The surface this antibody Fv covers on its target, a bacterial DUF2922 domain-containing protein, is made of an acidic helix, a neighbouring strand and the loops around them. Every structure and binding outcome here comes from computational prediction, with nothing measured.

Target sequence: MNPIEITYRYLVDWMNAKGEMVQNTIAATSMQDAMTEIQEIEGTPFSINGSGKPRFVNIRQIDQEIRED

Starting design: VH: QVQLQQSGPRLVRPSQTLSLTCAISGDSINTNYEILSWIRQSPSRGLEWLGRTLLFSNPRNDYAVSVKSRITVNPDTSRNQFTLQLNSVTPEDTALYYCARRHFPYPGSKRIRKFYWGQGTLVTVSS VL: QSALTQPASVSGSPGQSITISCTGTSSDIGGGYFVNWYQQHPDKAPKVLLYEDSKRPSGVSSRFSGSKSGNTASLTISGLQAEDQADYHCSSYDYGESWVFGGGTKLTVL

This is the structural model for those sequences.
Amino acid sequence: MNPIEITYRYLVDWMNAKGEMVQNTIAATSMQDAMTEIQEIEGTPFSINGSGKPRFVNIRQIDQEIRED
Amino acid sequence: QVQLQQSGPRLVRPSQTLSLTCAISGDSINTNYEILSWIRQSPSRGLEWLGRTLLFSNPRNDYAVSVKSRITVNPDTSRNQFTLQLNSVTPEDTALYYCARRHFPYPGSKRIRKFYWGQGTLVTVSS
Amino acid sequence: QSALTQPASVSGSPGQSITISCTGTSSDIGGGYFVNWYQQHPDKAPKVLLYEDSKRPSGVSSRFSGSKSGNTASLTISGLQAEDQADYHCSSYDYGESWVFGGGTKLTVL
């Protein structure tokens, strides 16, 4: 009956378009949602093959937060 | 209702520093993942993105290449505002300056981004 | 000179559909970088119409739609209304971490 909105904190490592390793913590409901936020920050989907585009490196969940009404 | 209120000088002399403030009311910026940006508009250059600050646990700033050596964007979450500082201005920096906020409410439902703009501040750089 | 090319003006009659183009290069739109669209009425700040190529913020009519192919993004306005008369801008992220805008398009509703 009660809707549960579960938010996690993800530590994400990625390589930006300049080729620099960057890291940040993203709050999201899934790893995919965390990656989507980073793609918006970088302005493009992650690339596997293109130089000059950001590349995903690593993601791990740090903790969990549950919201209840 | 969330509003962005801009303040700052309207006339700045060449070689001085242009400082503008964008104050946010109706919501707090210290608890959400925010992108806070400055954009300017002039007849000769159209819209120009100047830079942004990303309010994440590891904050960072991104600046346009054309102004990177002269610009700073500073958040002040305790005052619920952010500032633009542009050093060593010339008449080519004369423009209508906007602050902007992209708000991403916490997720769980692929929430739609919300975008807010200040009213604009016309800054003239002249002797 | 704008990094993204837009037509200077477009016109249409109420009820028609019109399309505004935004053409870049392989370093921005053609490289897969996201395109945003903005509507700007006279003496007003721009308003985000579409982000990430085709996503609508809350409160934006489904009459506005976006698409992208190759180096060109398109904004389509269906069911044109008098209040759609405004300037329309596009933006994309250029490789090198700078957002760039088109020169803008004035839409006249006749």
């Amino acid at each position: 009956m009660n809707p549960i909105e579960i938010t996690y904190r993800y530590l994400v490592d990625w390589m930006n378009a300049k080729g620099e390793m960057v890291q940040n913590t993203i709050a999201a409901t899934s790893m995919q949602d965390a990656m989507t936020e980073i793609q918006e920050i970088e302005g493009t989907p992650f690339s596997i093959n293109g130089s000059g585009k950001p590349r995903f490196v690593n993601i791990r969940q740090i903790d969990q937060e549950i919201r209840e009404d | 209702q969330v509003q962005l209120q801009q303040s700052g000088p309207r006339l700045v002399r060449p070689s001085q520093t242009l400082s503008l403030t964008c104050a946010i009311s109706g919501d707090s910026i210290n608890t959400n993942y925010e992108i806070l940006s400055w954009i300017r508009q002039s007849p000769s250059r159209g819209l120009e993105w100047l830079g942004r600050t990303l309010l994440f646990s590891n904050p960072r700033n991104d600046y346009a290449v054309s102004v990177k050596s002269r610009i700073t964007v500073n958040p002040d979450t305790s005052r619920n505002q952010f500032t633009l500082q542009l050093n060593s201005v010339t008449p080519e920096d004369t423009a209508l300056y906007y602050c902007a906020r992209r708000h991403f409410p916490y997720p769980g439902s692929k929430r739609i981004r919300k975008f807010y703009w200040g009213q604009g501040t016309l800054v003239t750089v002249s002797s | 000179q704008s990094a993204l090319t837009q037509p200077a003006s477009v016109s249409g009659s109420p009820g028609q559909s019109i399309t505004i183009s935004c053409t870049g290069t392989s370093s921005d739109i053609g490289g897969g970088y996201f395109v945003n669209w903005y509507q700007q009425h006279p003496d007003k700040a721009p308003k985000v119409l579409l982000y990430e190529d085709s996503k609508r913020p809350s409160g934006v009519s489904s009459r506005f739609s976006g698409s992208k192919s190759g180096n060109t993004a398109s904004l389509t306005i269906s069911g044109l209304q008098a209040e759609d008369q405004a300037d329309y801008h596009c933006s994309s992220y250029d490789y090198g971490e700078s957002w760039v805008f088109g020169g803008g398009t004035k839409l006249t509703v006749l």

Numbering runs sequentially along each chain. Binder residues carry VH or VL, and all others belong to the target. Each design is built on and compared with the reference, the best design so far.

Q: What is the expected affinity change for VH Phe56 to Leu in CDR-H2, with VH Tyr106 to Ile and VH Ser109 to Gly in CDR-H3?

A: A predicted increase, so this design becomes the reference. VH Leu56 keeps the target's Asn24 and Ile26 but leaves Ile41. VH Ile106 rests against Ala28, whereas the tyrosine only grazed the target, and VH Gly109 now brushes Glu5 and Thr29. No single replacement can take the credit.

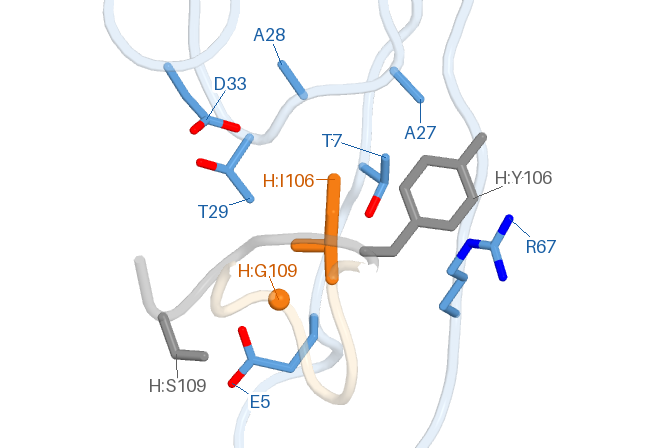
VH Tyr106 to Ile and VH Ser109 to Gly, with old side chains gray, new ones orange, and target residues including Glu5, Ala28 and Thr29 blue. These views use one predicted model apiece and draw its polar contacts as dashes; some don't hold up in repeat predictions, and the text doesn't count them.

Q: Is VL Phe34 to Val, in CDR-L1, a gain-of-affinity replacement?

A: No, it reduces predicted affinity. Valine keeps the packing and backbone hydrogen bond with target Gly43 but loses Thr44 and Pro45. It is probably too short to cover this loop as the ring does.

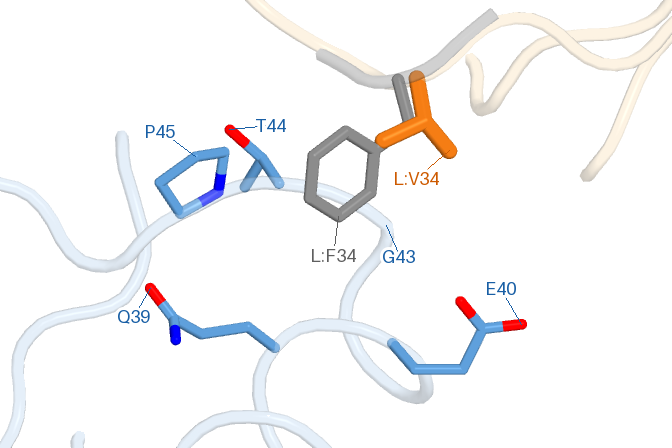
VL Phe34 to Val beside target Gly43, Thr44 and Pro45.

Q: Does VH Gly109 to Arg, in CDR-H3, make the binder less effective?

A: Yes, it is modelled as less effective. Glycine lies lightly against target Glu5 and Thr29, while arginine finds no lasting partner. Nearby VH Arg111 loses its hydrogen bond to the Ala27 backbone, suggesting that the larger residue disturbs the loop.

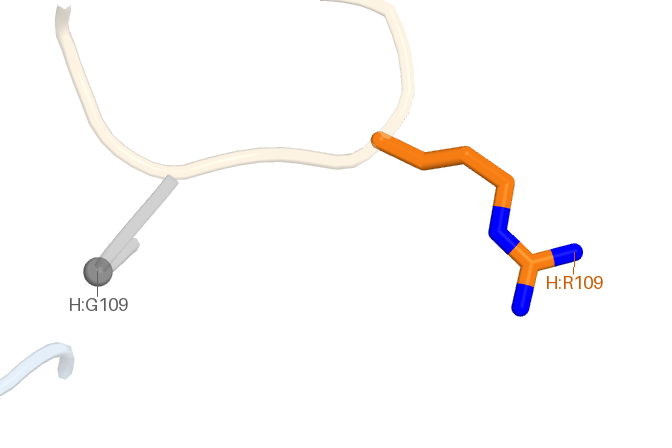
VH Gly109 to Arg, with the old binder laid onto the new pose and no target residue close enough to draw.

Q: Does VH Arg113 to Thr, in CDR-H3, sacrifice binding strength?

A: Yes, computed strength falls. Arginine forms salt bridges with Glu37 and Glu40 on the target helix, whereas the short, neutral threonine hardly reaches Glu40. VH Arg102 also loses its bridge to Glu37. This acidic patch appears to reward a long, positive side chain.

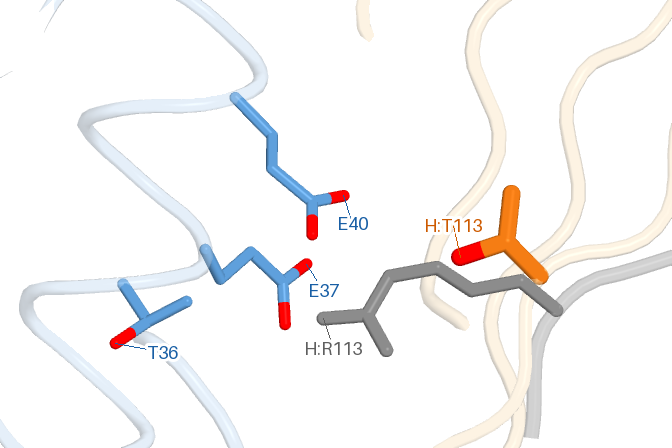
VH Arg113 to Thr near target Thr36, Glu37 and Glu40.

Q: What affinity change is expected from VL Phe34 to Leu in CDR-L1, with VL Gly96 to Ser in CDR-L3?

A: A predicted decrease. Leucine retains the ring's partners and adds target Gln39, while VL position 96 makes no stable contact either way. However, the binder shifts, and CDR-H3 loses contacts with Ala27, Ala28 and Glu37. Either replacement could be responsible.

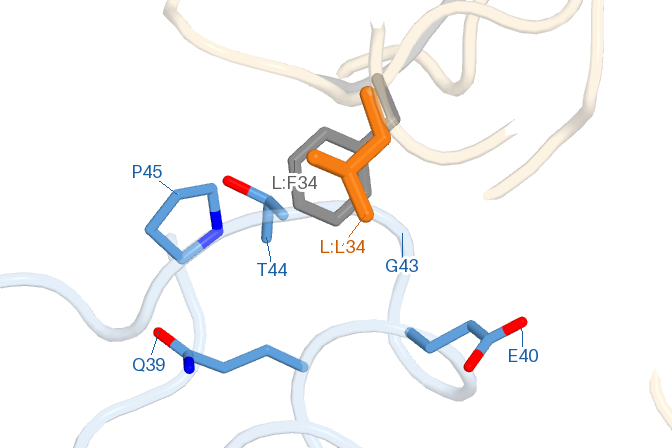
VL Phe34 to Leu beside target Gln39, Gly43, Thr44 and Pro45.

Q: Is affinity gained by combining VH Asn58 to Gln in CDR-H2, VH Gly109 to Leu in CDR-H3 and VL Tyr33 to Leu in CDR-L1?

A: No, modelled affinity drops. VH Gln58 keeps its backbone hydrogen bond to target Asn24 but loses the asparagine's bond to Gln23. VH Leu109 leaves Glu5 and Thr29, and VL Leu33 holds Thr44 without Gly43. These losses may add up.

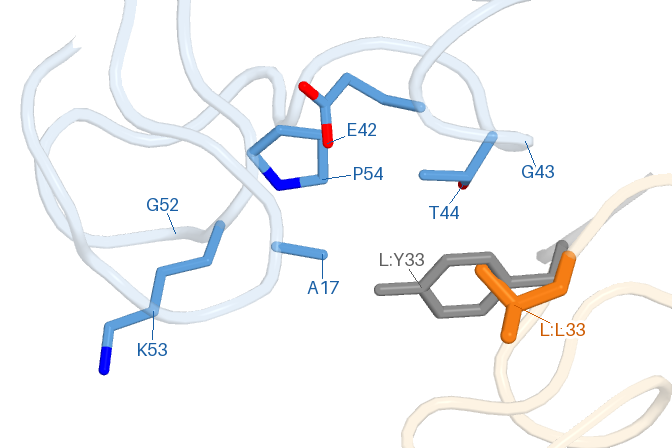
VL Tyr33 to Leu near target Gly43, Thr44 and Gly52.

Q: Do VH Ser57 to Gly in CDR-H2 and VH Arg111 to Asn in CDR-H3 make the binder less effective?

A: No, predicted binding is about the same, and the reference stays. Asparagine gives up the arginine's salt bridges to target Asp33 and Glu37 and its hydrogen bond to Ala27. Meanwhile, the VH Gly57 backbone bonds to Asn24 and Thr25, which serine only skimmed. Gain and loss may cancel.

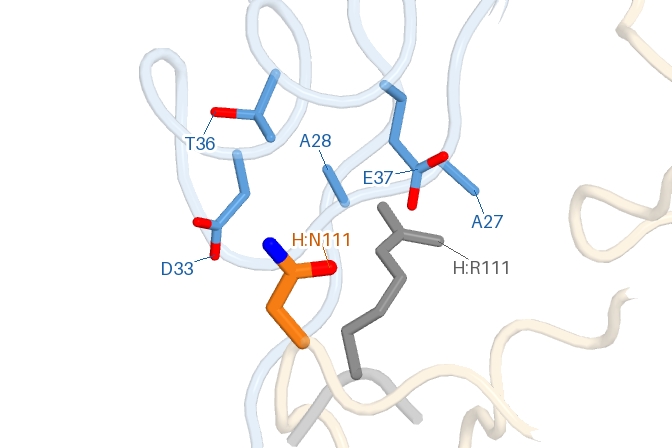
VH Arg111 to Asn near target Ala27, Asp33 and Glu37.

Q: Does VH Arg111 to Lys, on its own, sacrifice binding strength?

A: Yes, predicted strength is sacrificed. Lysine lies against target Asp33 and bonds to its backbone, but reproduces neither of the arginine's salt bridges. VH Arg102 and VH Arg113 also lose their bridges to Glu37. Charge alone seems unable to stand in for arginine's broad, branched tip.

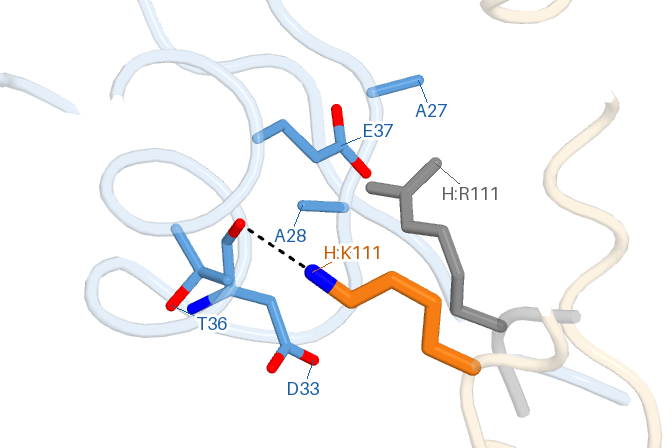
VH Arg111 to Lys near target Asp33, Thr36 and Glu37.

Q: What is the expected affinity change for VH Leu56 to His and VH Asn58 to Asp in CDR-H2, with VL Tyr95 to Met in CDR-L3?

A: A large predicted decrease. In the reference, VH Leu56 meets target Asn24 and Ile26, VH Asn58 bonds to Gln23 and Asn24, and VL Tyr95 covers Ala17 and Gly52. The new design cannot be placed reliably, so its contacts offer no explanation.

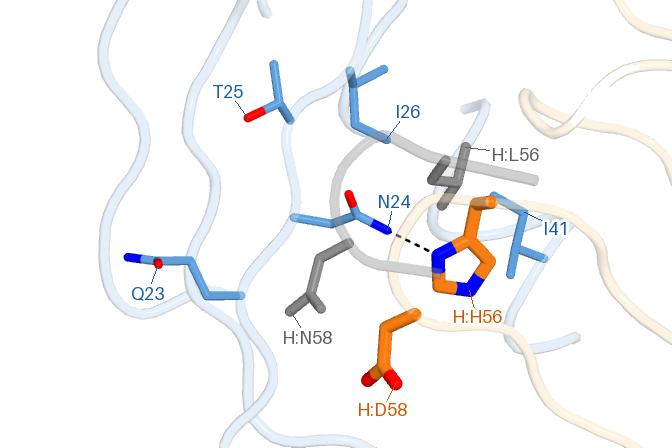
VH Leu56 to His and VH Asn58 to Asp, with target Gln23, Asn24 and Ile26.

Q: Is VH Leu56 to Ala, in CDR-H2, a gain-of-affinity replacement?

A: No, it lowers computed affinity. Leucine presses against Asn24 and Ile26 on the target strand, while alanine only just reaches Asn24. A methyl group is probably too small to fill this space.

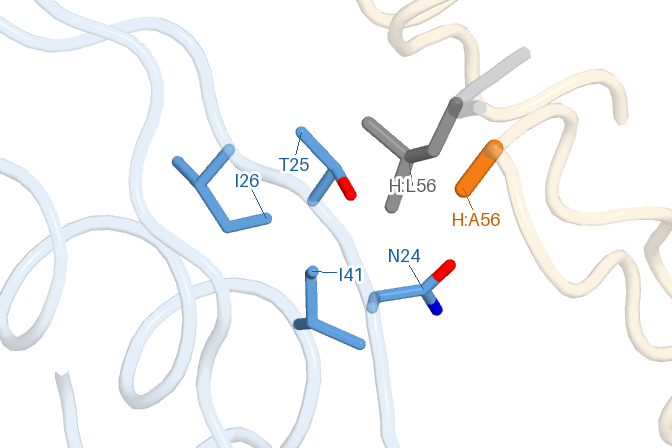
VH Leu56 to Ala beside target Asn24, Ile26 and Ile41.

Q: Do VH Arg52 to Pro in CDR-H2, VH Gly108 to Phe in CDR-H3 and VL Phe34 to Asn in CDR-L1 make the binder less effective?

A: Yes, far less effective in the prediction. Gone are the arginine that bonds to target Ile41, a glycine close to Glu5 and Asp69, and the ring covering Gly43 through Pro45. Proline may also strain the backbone, but no dependable pose emerges and the causes cannot be separated.

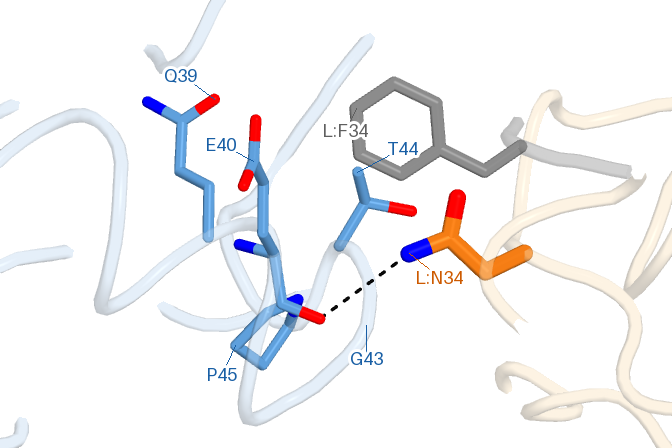
VL Phe34 to Asn, with target Gly43, Thr44 and Pro45.

Q: Does VL Trp99 to Tyr, in CDR-L3, sacrifice binding strength?

A: No, modelled strength is roughly preserved, and the reference keeps tryptophan. The smaller ring loses contact with target Gly43, but VH Tyr33 settles against Glu37 and Ile41, and VL Tyr93 against Glu42, which may compensate.

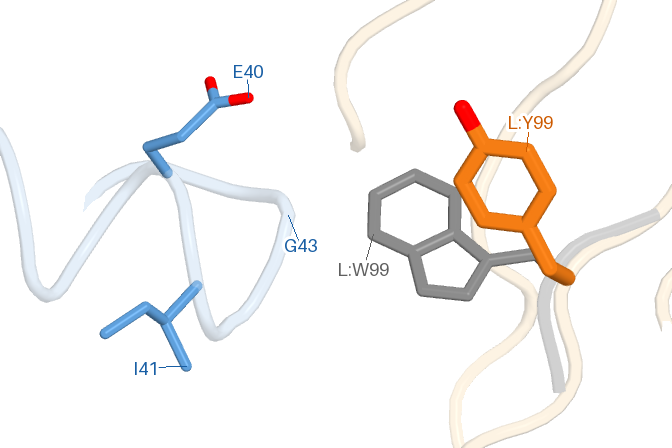
VL Trp99 to Tyr near target Glu40, Ile41 and Gly43.

Q: What affinity change is expected from VH Leu54 to Val in CDR-H2, with VH Phe104 to Lys in CDR-H3?

A: A predicted increase, and both replacements enter the reference. Valine sits against target Ile41 as leucine did. Lysine keeps the phenylalanine's contact with Glu37 and adds salt bridges to Asp33 and Glu37. Charge pairing is a plausible reason, although neither replacement is tested alone.

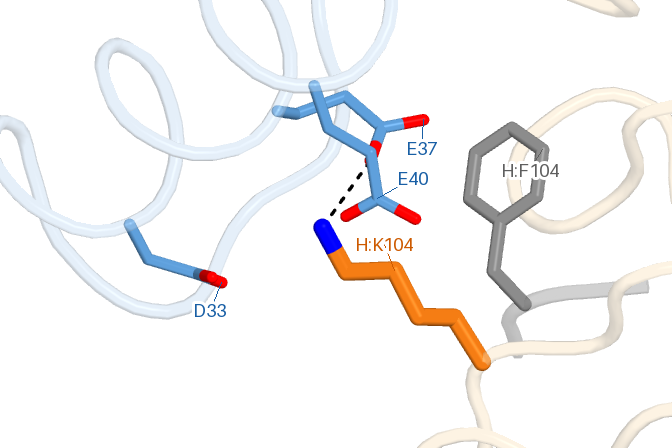
VH Phe104 to Lys beside target Asp33, Glu37 and Glu40.

Q: Is affinity gained with VH Lys104 to Phe and VH Ile106 to Leu in CDR-H3, plus VL Tyr95 to Asp in CDR-L3?

A: No, predicted affinity declines. VH Phe104 cannot form the salt bridges to target Asp33 and Glu37, VH Leu106 loosens the isoleucine's hold on Glu5 and Thr29, and VL Asp95 loses Ala17. This fits a useful role for the lysine without isolating it.

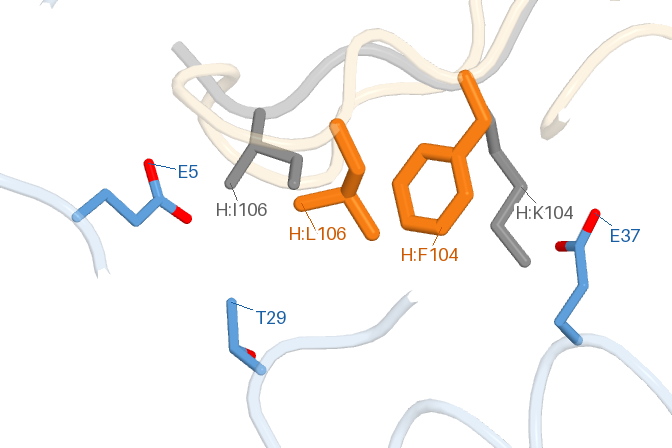
VH Ile106 to Leu and VH Lys104 to Phe near target Glu5, Thr29 and Glu37, with the old binder laid onto the new pose.

Q: Do VH Arg52 to Trp in CDR-H2 and VH Arg102 to His in CDR-H3 make the binder less effective?

A: Yes, computed binding is far weaker. In the reference, VH Arg52 bonds to the target's Ile41 backbone, and VH Arg102 pairs with Glu37 and Glu40. Bulky tryptophan and mostly neutral histidine probably fill those roles poorly, though the new pose is too uncertain to show it.

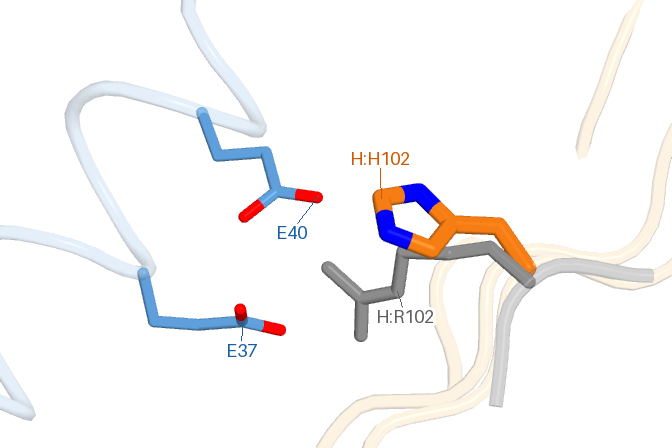
VH Arg102 to His near target Glu37 and Glu40, with the variant laid onto the earlier design's pose.

Q: Does VL Tyr93 to Arg, in CDR-L3, sacrifice binding strength?

A: No, predicted strength improves, and this design becomes the reference. Tyrosine only grazes target Glu42 and Gly43, whereas arginine hydrogen-bonds to the backbone of Ile41 and Glu42. Carbonyls exposed at the end of a helix suit a positive donor, which may outweigh the lost salt bridge between VH Arg60 and Glu42.

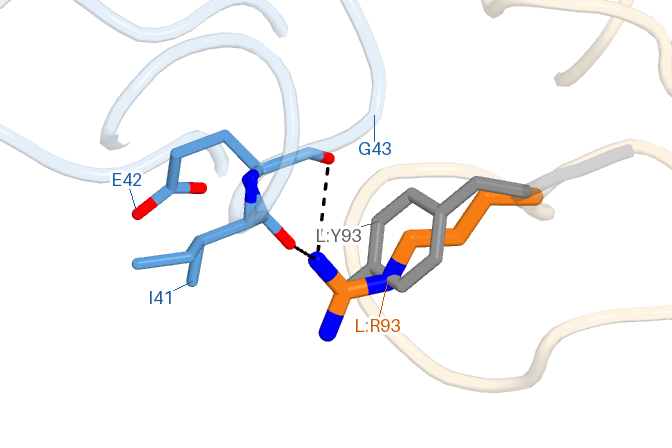
VL Tyr93 to Arg beside target Ile41, Glu42 and Gly43.

This last reference is the best of the series and is predicted to bind far better than the start. It carries VH Leu54 to Val, VH Phe56 to Leu, VH Phe104 to Lys, VH Tyr106 to Ile, VH Ser109 to Gly and VL Tyr93 to Arg.

Final design: VH: QVQLQQSGPRLVRPSQTLSLTCAISGDSINTNYEILSWIRQSPSRGLEWLGRTVLLSNPRNDYAVSVKSRITVNPDTSRNQFTLQLNSVTPEDTALYYCARRHKPIPGGKRIRKFYWGQGTLVTVSS VL: QSALTQPASVSGSPGQSITISCTGTSSDIGGGYFVNWYQQHPDKAPKVLLYEDSKRPSGVSSRFSGSKSGNTASLTISGLQAEDQADYHCSSRDYGESWVFGGGTKLTVL

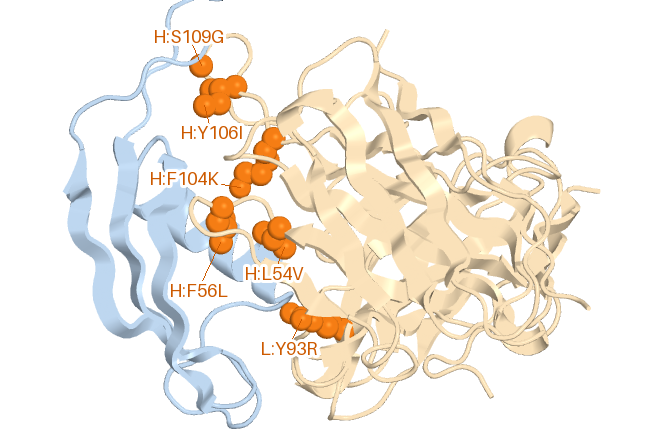
The whole final complex, with the target pale blue, the binder pale orange and side chains that differ from the start as orange spheres.

So what does this target want from a binder? The predictions favor long, positive side chains facing its Asp33, Glu37 and Glu40, supplied by VH Arg102, VH Lys104, VH Arg111 and VH Arg113. They also favor hydrogen-bond donors at the end of that helix, where VH Arg52 and VL Arg93 reach the backbone. Around these polar contacts, VH Val54 and VH Leu56 provide aliphatic packing at Ile41, and the ring of VL Phe34 covers Gly43 through Pro45.

The single replacements argue against shrinking VH Leu56 or VL Phe34, putting arginine in place of VH Gly109, trading VH Arg113 for a short neutral residue, or treating lysine as equivalent to VH Arg111. The steepest predicted losses all combine changes in CDR-H2 with changes elsewhere, so those combinations are best avoided, even though no one replacement can be blamed.